User: How does a small protein cover a surface that mixes oily side chains with charged ones, without leaving those charges stranded away from water? The target is a RelE/ParE family toxin from a type II toxin-antitoxin system of Pseudanabaena, and the binder is a 68-residue miniprotein.

Target sequence: MHSIIIALPARADITHNYEYLSEFNSEVALKFFDSTRYSFAEIARNPQIGRNYPTNNPRLNGLRKWYVKGFRKHLIFYRIQELSIEIVRVLQGVQDIESILNNES

Starting binder: QEEDDFDDEEAAALRAAAVRLLERFGLLGPDSPFVQRFRESRSARYYALVARRLLILYREFRFREEQQ

Folding the sequences together gives this model.
């Protein structure tokens, strides 16, 4: 079973998504944390559950896409590594995902 | 946690731990909209619910740390 490692940009993404949702509905924002945890656990149990997501950024070879359960517009981008799964970003689908990922270090 | 209430000492300890986690996630900044709503809410219960979720995330997963 792979451990989940959350990259710094993904931690910031989780925080920003929570803050944005909380402006409109505090209960939905709390649920976002629960659903994020659930989906990370799904990935840990089944690393191939997300679809391959080809990018133009060679630093992101092997990137996969999954979603936050119950939040279909929030996407989890992750990579499978030897002993771990790196959560690279957690982005909302209306964001300019391609531009964001192409600029990822 | 059958009543969601804590005695005064337990509440203070949970709140202190929650503050540290909120700071680590960047939710306790002077410009954070969360801080403003939190202050206006005055709800210890909502504060505890948020902190509990962050604690679970922090304990269950590993967060990459900044380089020195």
């Amino acid at each position: 079973m792979h451990s989940i490692i959350i990259a710094l940009p993904a931690r910031a993404d989780i925080t920003h998504n929570y803050e944005y949702l909380s402006e409109f509905n505090s209960e939905v924002a709390l649920k976002f944390f629960d659903s994020t945890r659930y989906s990370f656990a799904e990935i840990a149990r089944n690393p191939q559950i997300g679809r391959n997501y080809p990018t133009n950024n060679p630093r992101l070879n092997g990137l996969r896409k999954w979603y936050v359960k119950g939040f279909r517009k929030h996407l989890i981008f992750y990579r499978i590594q030897e002993l771990s799964i790196e959560i690279v970003r957690v982005l909302q689908g209306v964001q300019d995902i391609e531009s964001i990922l192409n600029n990822e270090s | 946690q059958e009543e969601d209430d804590f005695d005064d000492e337990e509440a203070a300890a949970l709140r202190a731990a929650a503050v540290r986690l909120l700071e680590r996630f960047g939710l306790l900044g002077p410009d954070s909209p969360f801080v403003q709503r939190f202050r206006e809410s005055r709800s210890a219960r909502y504060y505890a619910l948020v902190a509990r979720r962050l604690l679970i995330l922090y304990r269950e997963f590993r967060f990459r740390e900044e380089q020195q």

Model: In general, it must match nonpolar shapes while giving polar groups partners. Every structure and outcome here is a computed prediction, and none rests on a measured affinity. Each variant makes substitutions in the incumbent, the best binder so far.

User: What happens with L54Y+L57D, in the binder's third helix?

Model: It ranks far worse. Both leucines lie against target F33, and L57 also meets target R37. The variant has no reliable pose. Burying aspartate beside an aromatic ring is plausibly costly, but the bulkier tyrosine could also contribute.

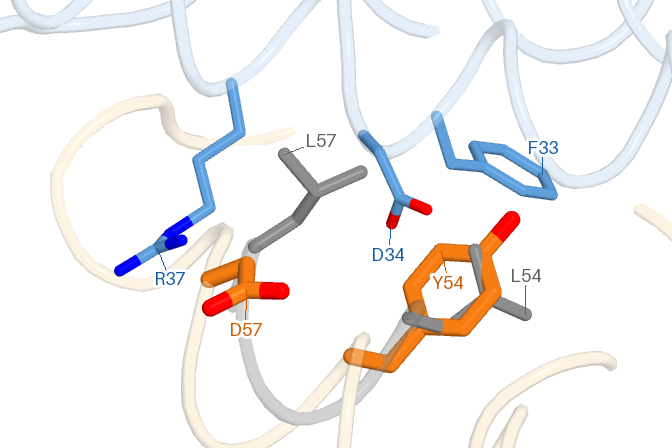
L54Y+L57D overlaid on the earlier pose near target F33, D34 and R37, with old side chains gray, new ones orange and target residues blue. Throughout, dashed lines are the polar contacts of just the one model drawn; only those that persist from model to model count as bonds in the text.

User: And R62L, in the binder's strand?

Model: This is predicted to weaken binding. R62 forms backbone hydrogen bonds with target I4 and I6 and rests against I5. Leucine retains those backbone groups, yet its pose is uncertain, suggesting that the side chain matters too.

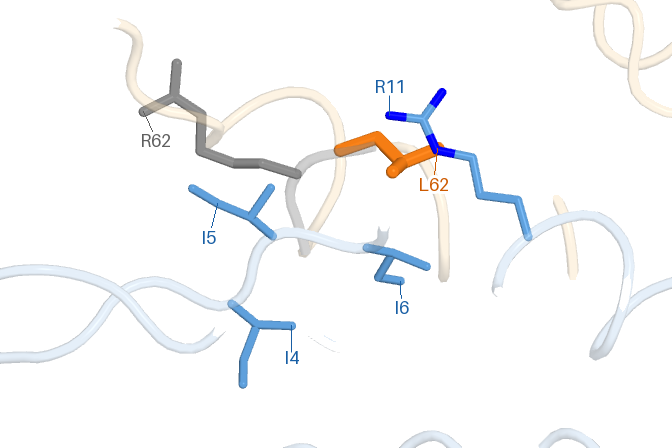
R62L with target I4, I5, I6 and R11.

User: What about E60W, at the end of the third helix?

Model: The calculation strongly disfavors it. E60 lies against target R37 and forms a salt bridge with it. Tryptophan removes the charge and adds bulk, either of which might explain why no dependable complex emerges.

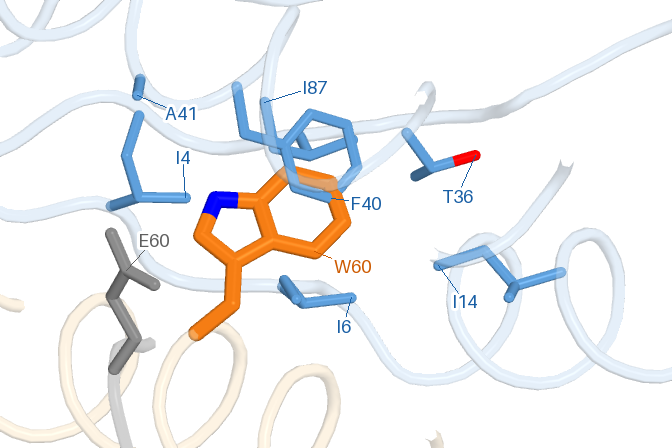
E60W overlaid on the earlier pose, with target I4, I6, I14, T36, F40, A41 and I87.

User: How does R53A+R62M fare?

Model: It ranks far worse, with no trustworthy pose. In the incumbent's third helix, R53 touches target F33 and pairs with D34. Alanine cannot supply that salt bridge, but methionine changes the strand beside target I5 at the same time, so the blame cannot be divided.

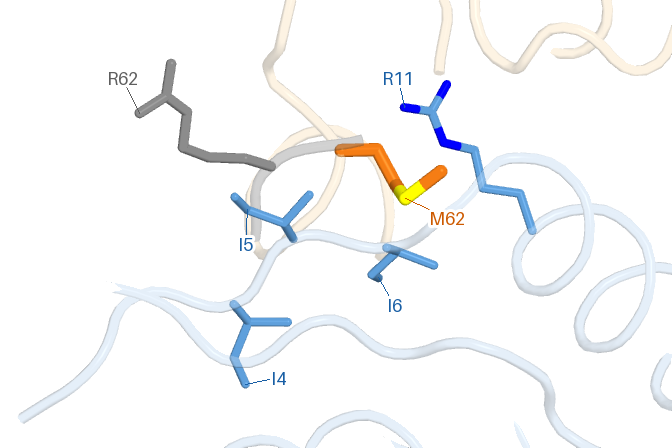
R62M with target I4, I5, I6 and R11.

User: What does L22F do in the first helix?

Model: It ranks better and becomes the incumbent. Neither leucine nor phenylalanine touches the target consistently, so the contacts do not explain the gain.

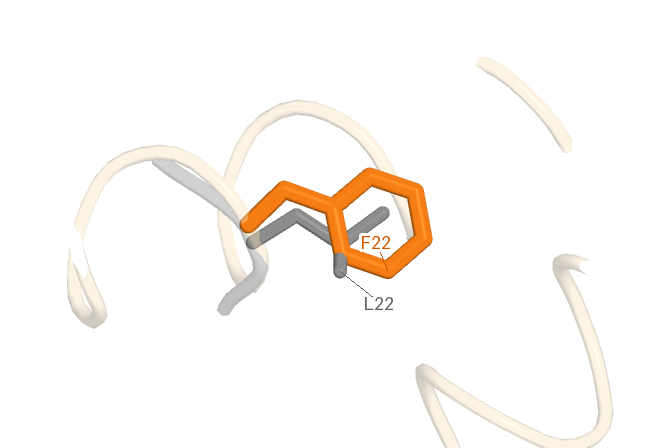
L22F, with no target residue near enough to draw.

User: And L57F, in the third helix?

Model: That ranks worse. Phenylalanine keeps leucine's contacts with target F33 and R37 and adds I6, T36 and F40, while binder F34 gains target E19. Touching more does not ensure a better fit, and the ring may be awkward to accommodate in this setting.

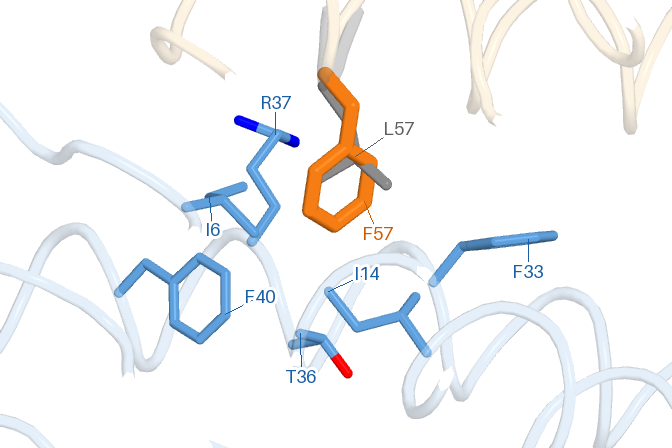
L57F with target I6, I14, F33, T36, R37 and F40.

User: What about F34E, in the second helix?

Model: It is predicted to weaken binding greatly. Binder F34 rests against target Y18, and the glutamate variant cannot be placed reliably. A carboxylate is probably a poor replacement for that aromatic contact.

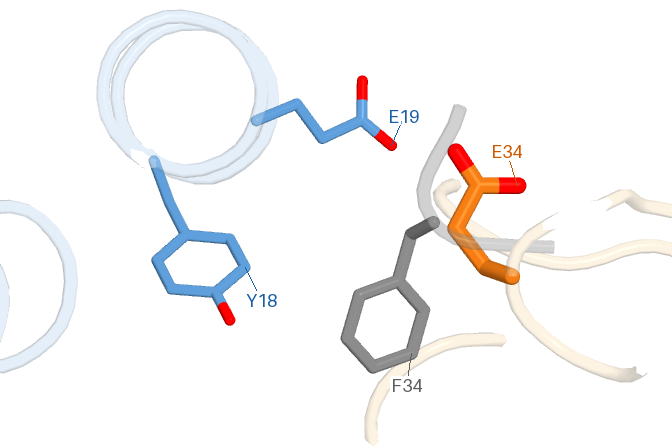
F34E with target Y18 and E19.

User: How does Y46S, in the third helix, compare?

Model: It ranks far worse. Y46 hydrogen-bonds to target Y18 and lies against S26 and L30. Serine keeps a hydroxyl but probably lacks the reach and surface for both jobs, and the pose becomes uncertain.

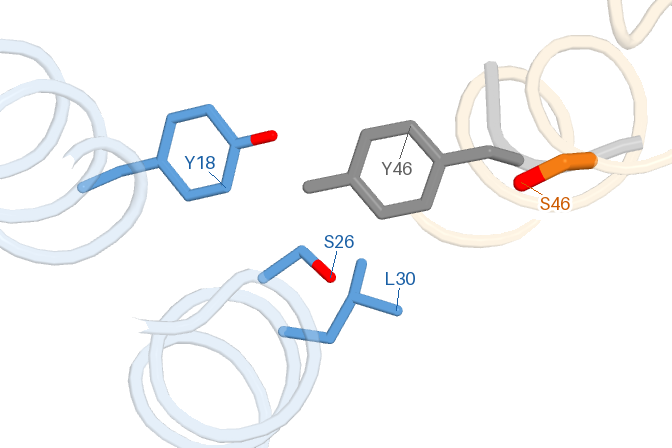
Y46S overlaid on the earlier pose, with target Y18, S26 and L30.

User: And Y46N+E60A?

Model: The pair is strongly disfavored, leaving no clear binding arrangement. It removes both the ring beside target L30 and the charge facing target R37. Either loss could matter, and this variant does not separate them.

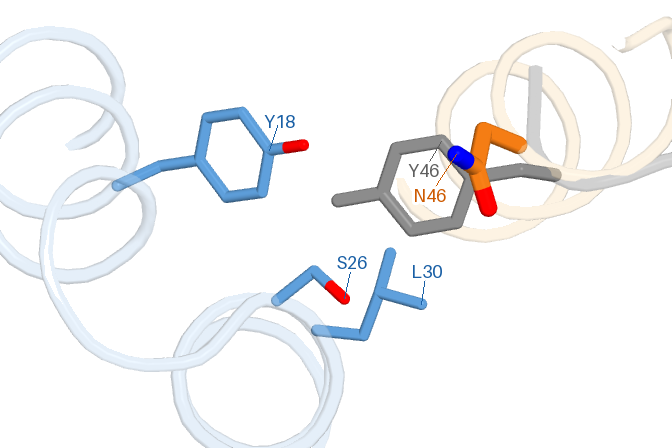
Y46N with target Y18, S26 and L30.

User: What does R53H do?

Model: Binding is predicted to weaken sharply, and no convincing pose remains. Histidine is shorter than arginine and mostly neutral, so it probably cannot both cover target F33 and form the salt bridge with D34.

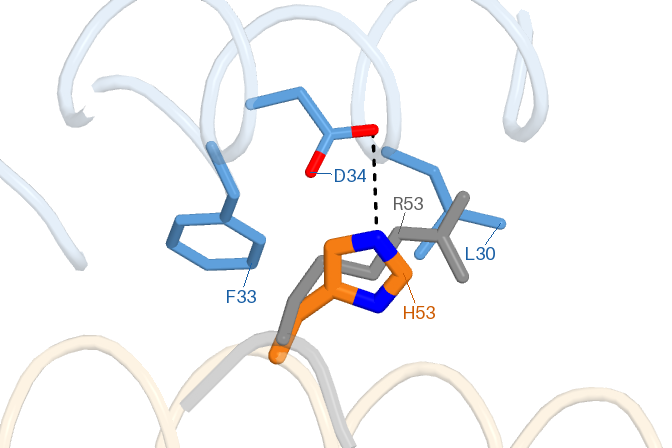
R53H with target L30, F33 and D34.

User: How about E60I+F63Y?

Model: This ranks far worse, with an unresolved pose. Isoleucine gives up the charge pairing with target R37, while tyrosine adds a hydroxyl to a strand residue that meets target I6 and R11. The result fits the other losses of E60, though F63Y may share responsibility.

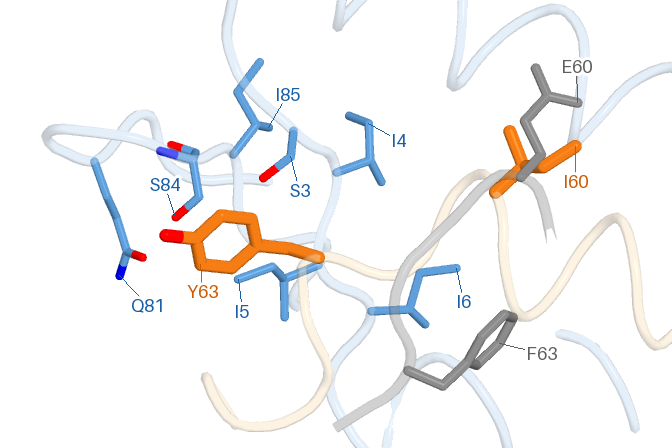
E60I+F63Y overlaid on the earlier pose, with target S3, I4, I5, I6, Q81, S84 and I85.

User: And R62F?

Model: The calculation disfavors it heavily, and the strand pairing with target I4 and I6 is no longer reliably predicted. Leucine and phenylalanine both lose here despite the neighboring target I5, so arginine's charge or flexibility may be useful.

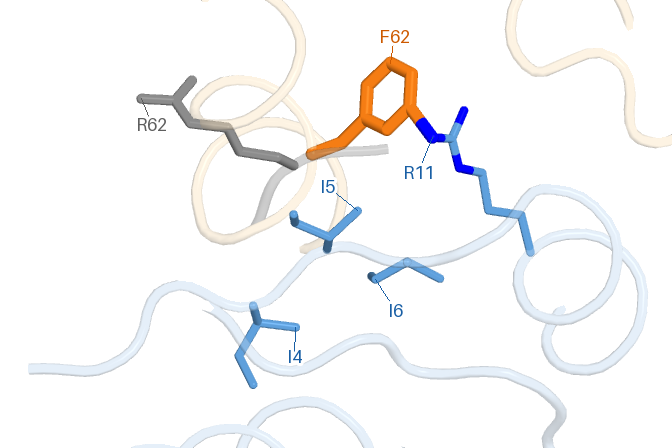
R62F with target I4, I5, I6 and R11.

User: What happens with L27G+L57F, in a loop and the third helix?

Model: The pair ranks better and is carried forward. L27 lies against target T15, Y18 and E19, whereas glycine only grazes L8, and binder F22 takes over the vacated patch. F57 again adds target I6, T36 and F40. Meanwhile, binder F25 loses its backbone hydrogen bond to target T15, binder S32 its hydrogen bond to target E19, and binder F34 its contact with target Y18.

Since L57F alone ranks worse on the same incumbent, L27G makes the difference here, perhaps by letting the first helix settle against the target. Its effect without F57 is unknown.

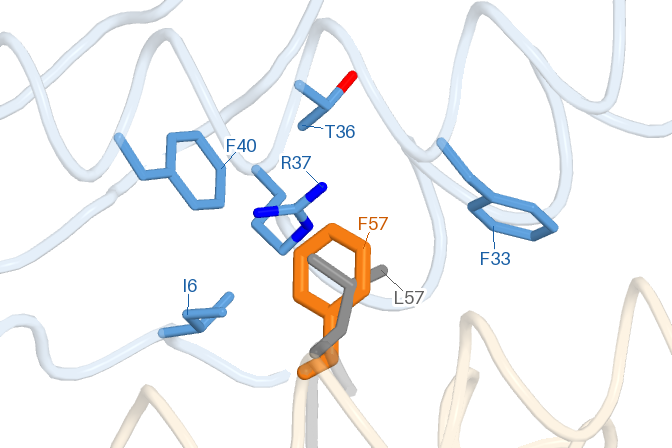
L57F with target I6, F33, T36, R37 and F40.

User: What about F61W+F63L?

Model: It ranks far worse and yields no dependable pose. F61, in the loop before the strand, sits among target I4, I6, R37 and F40, while F63 meets target I6 and R11. Tryptophan may crowd the first site, or leucine may cover the second poorly.

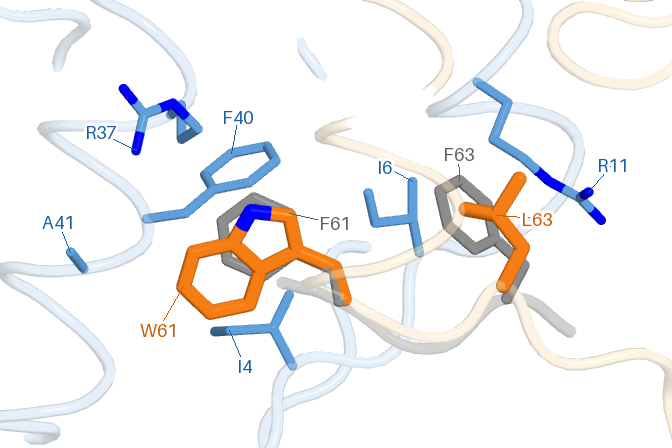
F61W+F63L with target I4, I6, R11, R37, F40 and A41.

User: How does F34E fare on the present incumbent?

Model: It is predicted to strengthen binding and is kept. Binder F34 now lies against target H16 and E19, and glutamate hydrogen-bonds to H16 while still touching E19. The reversal probably reflects changed surroundings: with binder F22 covering target Y18, this substitution no longer sacrifices that contact.

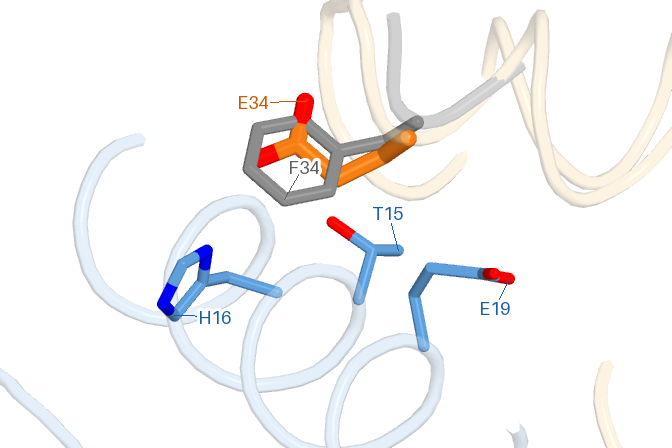
F34E with target T15, H16 and E19.

User: And I56A, in the third helix?

Model: The calculation favors it, making it the incumbent. Alanine still touches target R37, as isoleucine does. Binder F57 gains target I14, while binder R64 loses a backbone hydrogen bond to target R11. A smaller neighbor may let the F57 ring seat better.

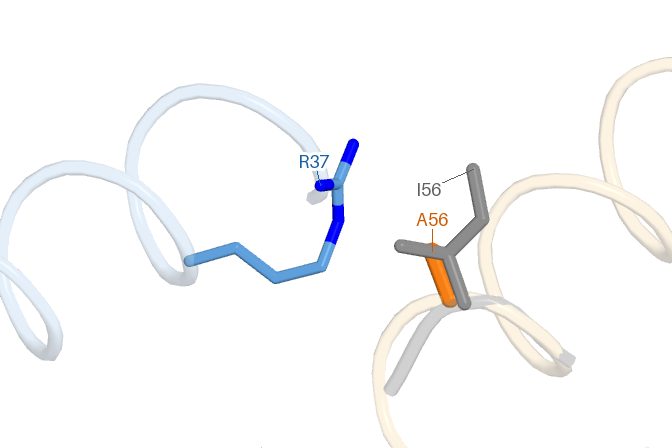
I56A with target R37.

User: What does F38A do in the second helix?

Model: It ranks worse. F38 rests against target Y18, whereas alanine makes no lasting target contact. Binder Y46 gains a hydrogen bond to the backbone of target S26, apparently too little to offset the lost ring.

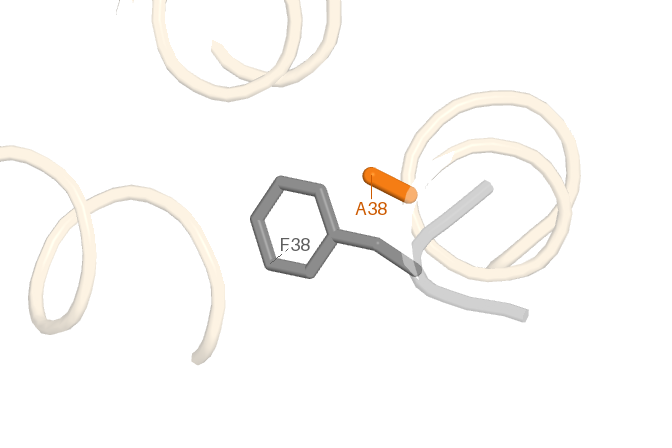
F38A with the old binder overlaid on the new pose and no target residue near enough to draw.

User: Which design is best overall?

Model: The one carrying L22F+L27G+F34E+I56A+L57F, which ranks far better than the start and has a confidently predicted interface.

Final binder: QEEDDFDDEEAAALRAAAVRLFERFGGLGPDSPEVQRFRESRSARYYALVARRLLAFYREFRFREEQQ

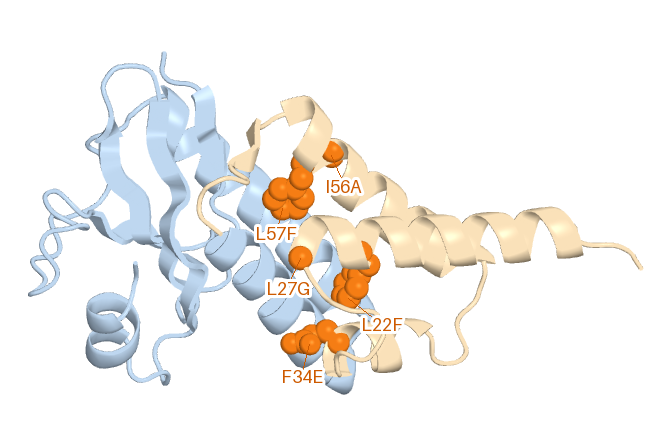
The whole final complex, with the target pale blue, the binder pale orange and side chains that differ from the start as orange spheres.

User: What does this target want from a binder?

Model: The predictions favor aromatic packing bordered by matched charges. Binder F57 and F61 cover the patch around target I6 and F40, with binder L54 and F57 against target F33. Binder F22 and F38 meet target Y18, while binder Y46 hydrogen-bonds to it and covers target L30.

Among charged side chains, they favor binder R53 opposite target D34 and binder E60 opposite target R37. The model also pairs binder R37 with target E19 and E23, and binder R64 with target E86, though no variant tests these. The binder's strand pairs with the backbone of target I4 and I6, with arginine preferred at binder position 62.

Some preferences in the binder depend on context: F57 is favored together with G27, and E34 and the small A56 are favored with that pair in place. The predictions argue against shrinking binder F38 or Y46, removing the charges at 53, 60 or 62, and the combined substitutions L54Y+L57D and F61W+F63L in the nonpolar heart of the interface.